# Refining a helical minibinder against a Bacteroidota sorting domain protein

The starting design was an 84-residue minibinder with two helices, set against a secretion system C-terminal sorting domain-containing protein from Bacteroidota.

Target sequence: MKQAIILSFLTLLLYVNVQAQDATNAVKVFPNPATNVVNIIGLLNTSTAQITIRDINGNQVLHHQWRIKNNALNIPISNLKKGIYLISIRSDLQTIQRKFYKQ

Starting binder: DELEILRIIKKIMETMVDTFIKNLRLLLVRAVQESGDESEEEEERKEKLIKRLLKVLKKILLRFLDDFFEDLEEEIIEEIEHHN

Predicted starting complex, target first:
Amino acid sequence: MKQAIILSFLTLLLYVNVQAQDATNAVKVFPNPATNVVNIIGLLNTSTAQITIRDINGNQVLHHQWRIKNNALNIPISNLKKGIYLISIRSDLQTIQRKFYKQ
Amino acid sequence: DELEILRIIKKIMETMVDTFIKNLRLLLVRAVQESGDESEEEEERKEKLIKRLLKVLKKILLRFLDDFFEDLEEEIIEEIEHHN
Repeated sequence: MKQAIILSFLTLLLYVNVQAQDATNAVKVFPNPATNVVNIIGLLNTSTAQITIRDINGNQVLHHQWRIKNNALNIPISNLKKGIYLISIRSDLQTIQRKFYKQ
Repeated sequence: DELEILRIIKKIMETMVDTFIKNLRLLLVRAVQESGDESEEEEERKEKLIKRLLKVLKKILLRFLDDFFEDLEEEIIEEIEHHN
């Protein structure tokens, strides 16, 4: 029955979207507050990722291309001023945005 | 007017296909990386294969979508012509 096929496709689509969101939600940033280093875990490995850190005014304070290995990044932040920052990690697989506090 | 509505629905469904393919790729790549039994080179090979296969699947889904809506548009045009 065509109705059952359509329902099955919609169910598959929903399942895939929910599971993909769970994978994105598993990405963690620590420590928070951070002093010298920000660690990001739960990332997918990729040969090239664009990493951007912006302050509360939108000023870009860091922009690098890095390879992601071991499903993680470790970013030195000792030279940043105390405050709130937004980190963005963009690859062809994921776009991740997280906030952290620099002490 | 009815044809305009069908074109809008088609655009929405094209977006749903794009999203489904992107999300499926993310999940399959995650599964490859979580296995842990393989070299970095073997993981890259599988990820490239996944990308190619999903590119083909996307083409097939979009072609099916085009054909489906083309048939619907033809039926609507025929119905309009029978009322003239």

The binder's first helix made most of the contacts. Its M16, F20, L24 and L27 lay along a largely hydrophobic target helix, covering L12, L13, V16, Q19 and A20, while its N23 hydrogen-bonded to target N17. Further along, binder R25, L26, V29, R30 and Q33 met the target loops around L44 and L93. From the second helix, E40 formed salt bridges with target R67 and K69.

All structures and binding changes here were computed, with no laboratory measurement behind them. Each step made replacements in the binder and was compared with the baseline, the best design up to that point.

## Step 1: R30->F, Q33->K and E40->N

Together, R30->F, Q33->K and E40->N were predicted to diminish binding sharply. R30 had rested against target A23 and L44, Q33 had hydrogen-bonded to target N71 and the N45 backbone, and E40 had supplied salt bridges. The variant could not be placed reliably on the target, so its contacts were unknown. Disrupting so much polar pairing may have been the cause, and the starting design remained the baseline.

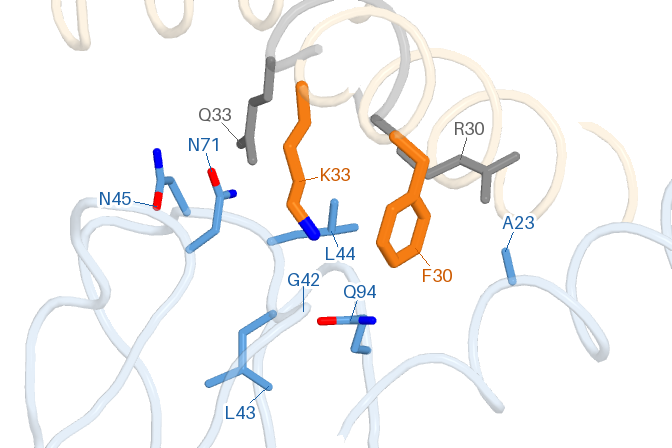
R30->F and Q33->K near target A23, L44, N45 and N71, with old side chains in gray, new ones in orange and target residues in blue. Dashes in these pictures mark polar contacts in a single prediction; only those that persist from model to model count as bonds in the text.

## Step 2: I9->A, F20->T and L61->M

With I9->A, F20->T and L61->M, the modelled interaction got stronger. F20 had covered target L12, L13 and V16. The smaller threonine gave up L12, kept the others and hydrogen-bonded to target N17, a fitting role for a side chain with both a methyl and a hydroxyl.

M61 reached target F9, where leucine had made no lasting contact, while binder position 9 stayed off the interface. Binder M13 and V17 also gained target F9, and F64 gained target I5, although L26 lost target L44 and L27 lost target V16. No single replacement could be credited, and all three entered the baseline.

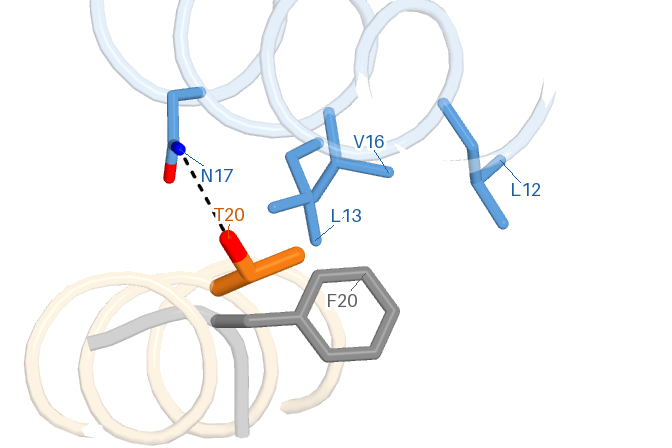
F20->T beside target L12, L13, V16 and N17.

## Step 3: F64->M

F64->M underperformed in silico. The phenylalanine had packed against target I5, I6 and F9, whereas methionine only grazed I5 and F9. Binder L65 also lost target F9, though L27 regained target V16. A flexible chain apparently covered this hydrophobic patch less well than the flat ring, so F64 stayed.

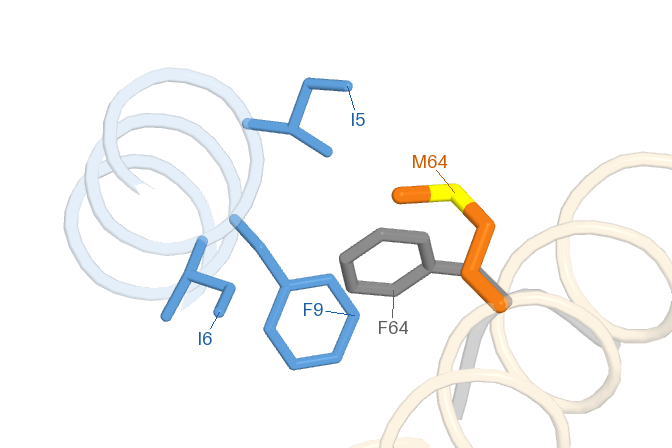
F64->M beside target I5, I6 and F9.

## Step 4: R63->E

R63->E left predicted binding about the same. Neither side chain made steady contact with the target, which probably explained why a charge reversal mattered so little. The baseline kept R63.

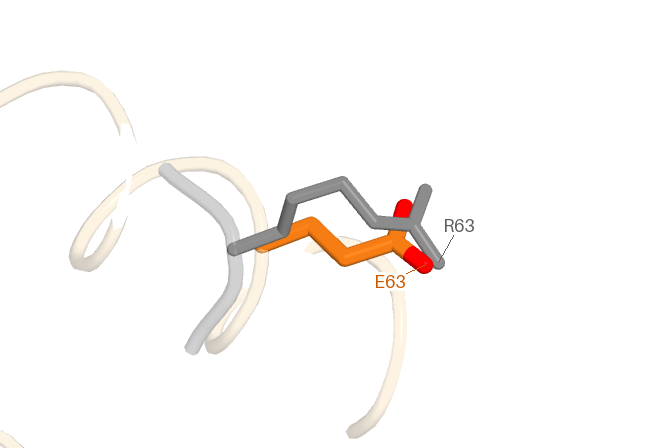
R63->E, with no target residue close enough to draw.

## Step 5: T19->D, F64->V and F68->M

The combination of T19->D, F64->V and F68->M was predicted to destabilize the complex severely. Position 19 only brushed target N17 before and after, and M68 kept the contact F68 had with target I6. The visible loss was at V64, which dropped target I6 and hardly reached I5 and F9. That echoed step 3, though the other replacements may have contributed. The set was discarded.

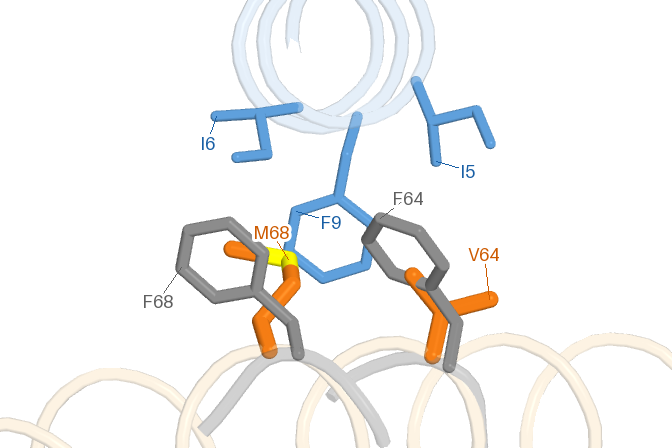
F64->V and F68->M beside target I5, I6 and F9.

## Step 6: L27->I

The modelled interaction weakened with L27->I. Both isomers packed against target Q19 and A20, and binder L26 and R30 even gained contacts nearby, so the contacts did not explain the decline. Isoleucine branches at its beta carbon, next to the backbone, and may have suited this helical site less well. Leucine was retained.

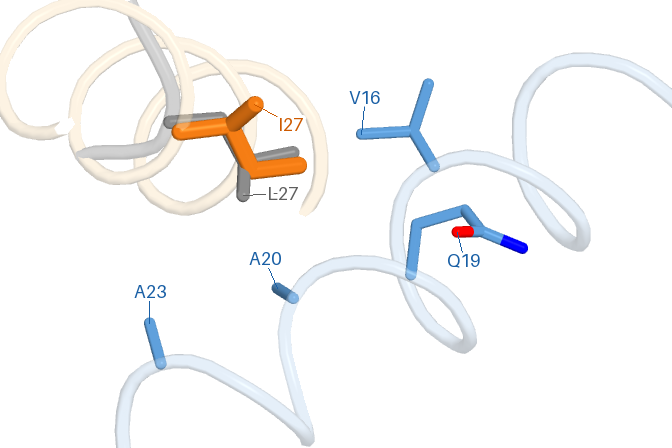
L27->I near target V16, Q19, A20 and A23.

## Step 7: L24->Q

L24->Q was predicted to diminish binding. Glutamine still touched target V16, as leucine had, but a valine side chain offers an amide no hydrogen-bonding partner. That mismatch was the likely cost, and L24 stayed.

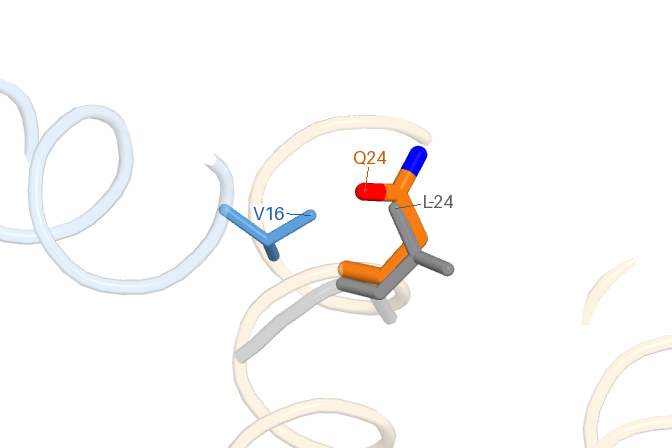
L24->Q beside target V16.

## Step 8: R30->Q, Q33->L and F68->V

A variant carrying R30->Q, Q33->L and F68->V underperformed badly in silico. Q30 kept target L44, lost A23 and picked up N45, including a backbone hydrogen bond. L33 touched target N45 and T46 but could not make glutamine's hydrogen bonds to N45 and N71. V68 still met target I6.

New contacts elsewhere, including a salt bridge from binder E43 to target R67, evidently did not compensate. Losing the Q33 amide was a plausible but unisolated cause, and the baseline stood.

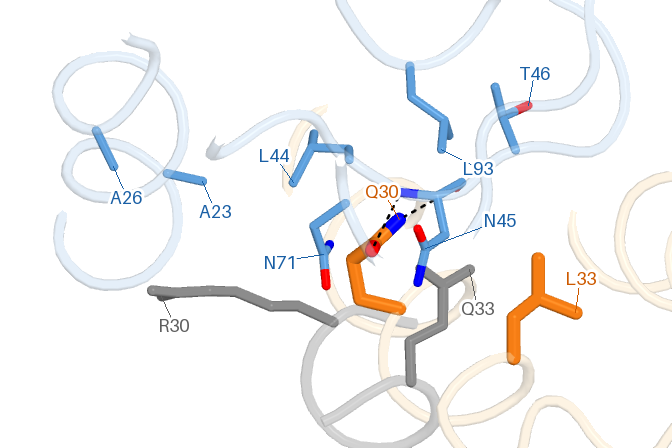
R30->Q and Q33->L near target A23, L44, N45, T46 and N71.

## Step 9: T20->I, F64->W and F68->P

After T20->I, F64->W and F68->P, the modelled interaction was much weaker. I20 recovered target L12 but lost the hydrogen bond to N17. The bulkier W64 held only target F9, giving up I5 and I6, and P68 touched target K2 instead of I6. Proline also tends to disrupt helices, so any of the three could have hurt. Despite new contacts from binder M13, M16 and T19, none was kept.

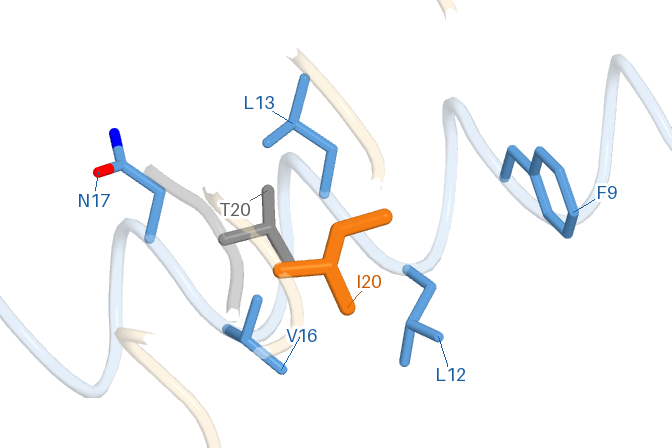
T20->I near target F9, L12, L13, V16 and N17.

## Step 10: D71->E

D71->E made no appreciable difference in silico. Both acids formed a salt bridge with target K2, and the longer glutamate also packed against it. Either length seemed able to reach the flexible lysine, and D71 remained.

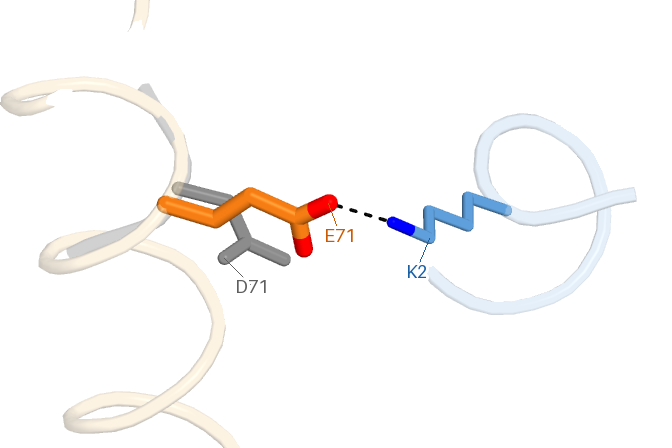
D71->E beside target K2.

## Step 11: F68->V

On its own, F68->V left the predicted stability of the complex essentially unchanged. Valine preserved the contact with target I6, suggesting that a ring was unnecessary here. It also pointed to the replacements at 30 and 33 as the likelier source of the loss in step 8. The baseline kept F68.

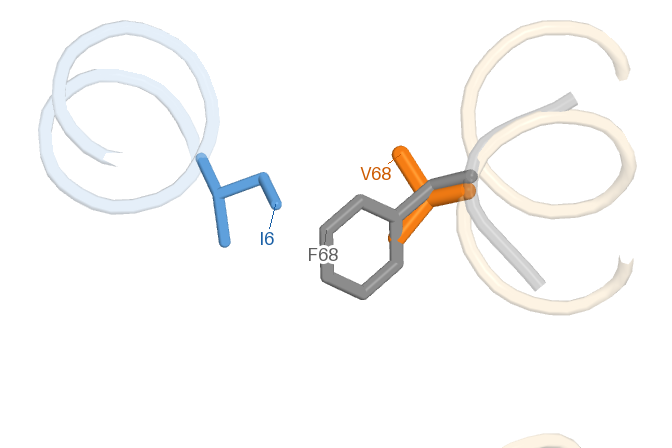
F68->V beside target I6.

## Step 12: L26->Y

L26->Y was predicted to boost binding. In the baseline, leucine had touched only target Q94. Tyrosine kept that contact and extended to target A23, T24 and L44, while binder V29 also gained L44. The larger ring seemed to fill the space between the target's helix, loop and strand. Y26 joined the baseline.

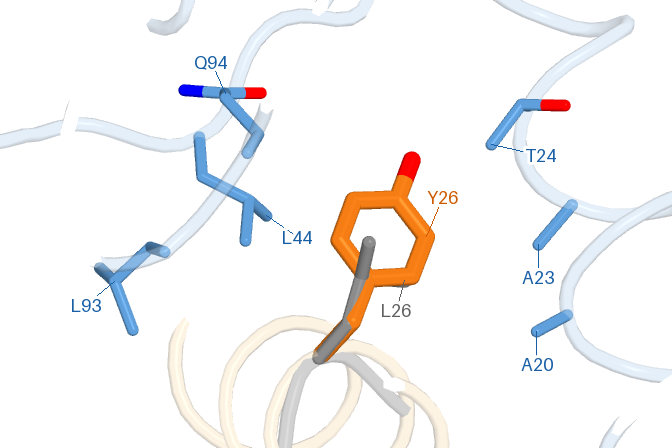
L26->Y among target A20, A23, T24, L44, L93 and Q94.

## Step 13: L27->V

L27->V was predicted to destabilize the complex considerably. The shorter valine kept target A20 but lost Q19, and binder R30 traded its contact with target A23 for a hydrogen bond to the G42 backbone. Both beta-branched residues tried at 27 had now fallen short, suggesting that leucine's shape and reach mattered. L27 stayed.

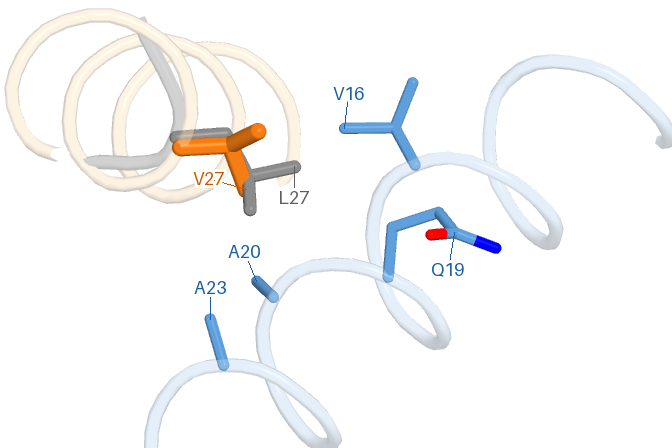
L27->V near target V16, Q19, A20 and A23.

## Step 14: T19->V, E43->I and L65->V

The design with T19->V, E43->I and L65->V outperformed the baseline in silico. Position 19 still just skimmed target N17, position 43 had no steady contact before or after, and V65 packed against target F9 as leucine had. Binder M13 gained target I6, perhaps through a small shift in packing, but the contacts otherwise offered little explanation. All three were carried forward, with the credit unresolved.

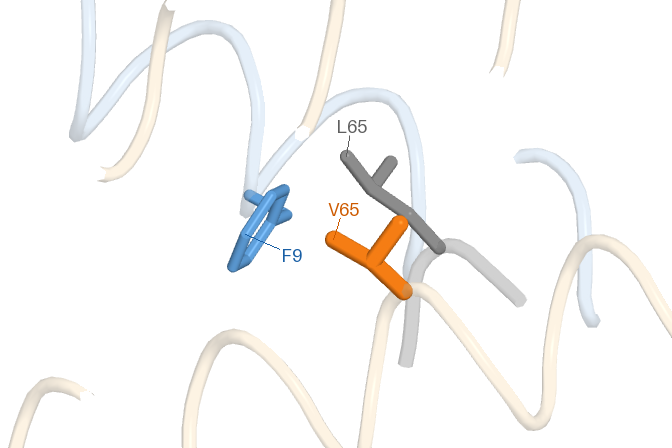
L65->V beside target F9.

## Step 15: L57->G, I60->A and R63->E

Predicted binding held level with L57->G, I60->A and R63->E. None of these positions engaged the target steadily in either design, which probably accounted for the tolerance. Glycine and smaller side chains could still cost the binder some folding stability. The baseline was unchanged.

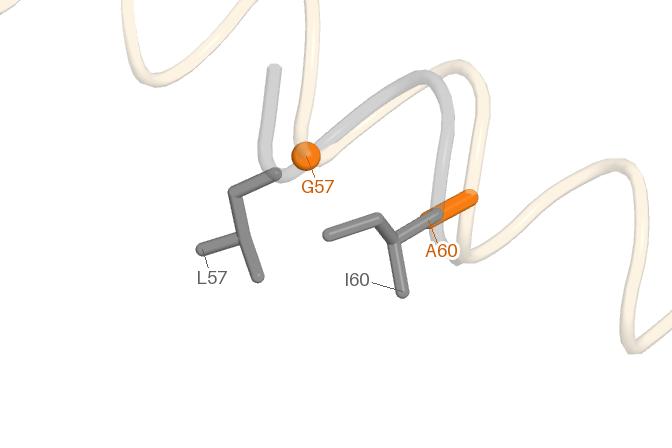
L57->G and I60->A, with no target residue close enough to draw.

## Step 16: A31->K, E34->Q and L57->G

A31->K, E34->Q and L57->G performed on a par with the baseline in silico. Old and new side chains alike lacked steady target contacts, and binder M13 lost target L10 at little apparent cost. These replacements were not adopted.

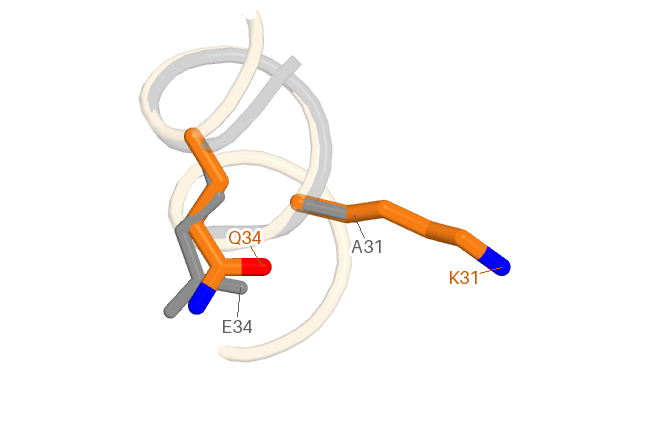
A31->K and E34->Q, with no target residue close enough to draw.

## The final design

The best design came from step 14 and carried I9->A, T19->V, F20->T, L26->Y, E43->I, L61->M and L65->V. It far outperformed the start in silico, and its interface was predicted with confidence.

Final binder: DELEILRIAKKIMETMVDVTIKNLRYLLVRAVQESGDESEEEIERKEKLIKRLLKVLKKIMLRFVDDFFEDLEEEIIEEIEHHN

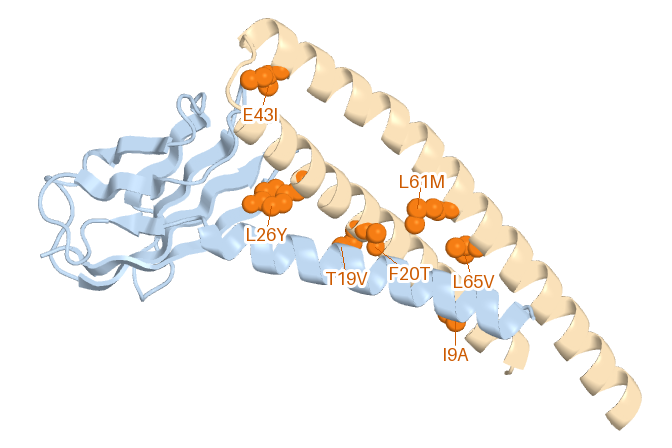
The final complex, with the target in pale blue, the binder in pale orange and side chains that differ from the start as orange spheres.

## What this target wants from a binder

The predictions favored hydrophobic coverage of the target helix. Target I5, I6 and F9 were best served by phenylalanine at binder position 64, with M13, V17, M61 and V65 also around F9 and either phenylalanine or valine at 68. Further along, binder M16 covered target L13, while leucine was preferred at 24, against target V16, and at 27, against target Q19 and A20. Tyrosine at 26, spanning target A23, T24, L44 and Q94, gave the one gain traceable to a single replacement.

The favored design also paired polar groups: binder T20 and N23 with target N17, R25 with target D92, Q33 with target N45 and N71, and E75 with target K2. None of those binder residues was tested alone.

The predictions argued against replacing F64, putting a polar residue at 24, using beta-branched residues at 27, or changing R30 and Q33 together. Replacements confined to positions away from the interface made little predicted difference.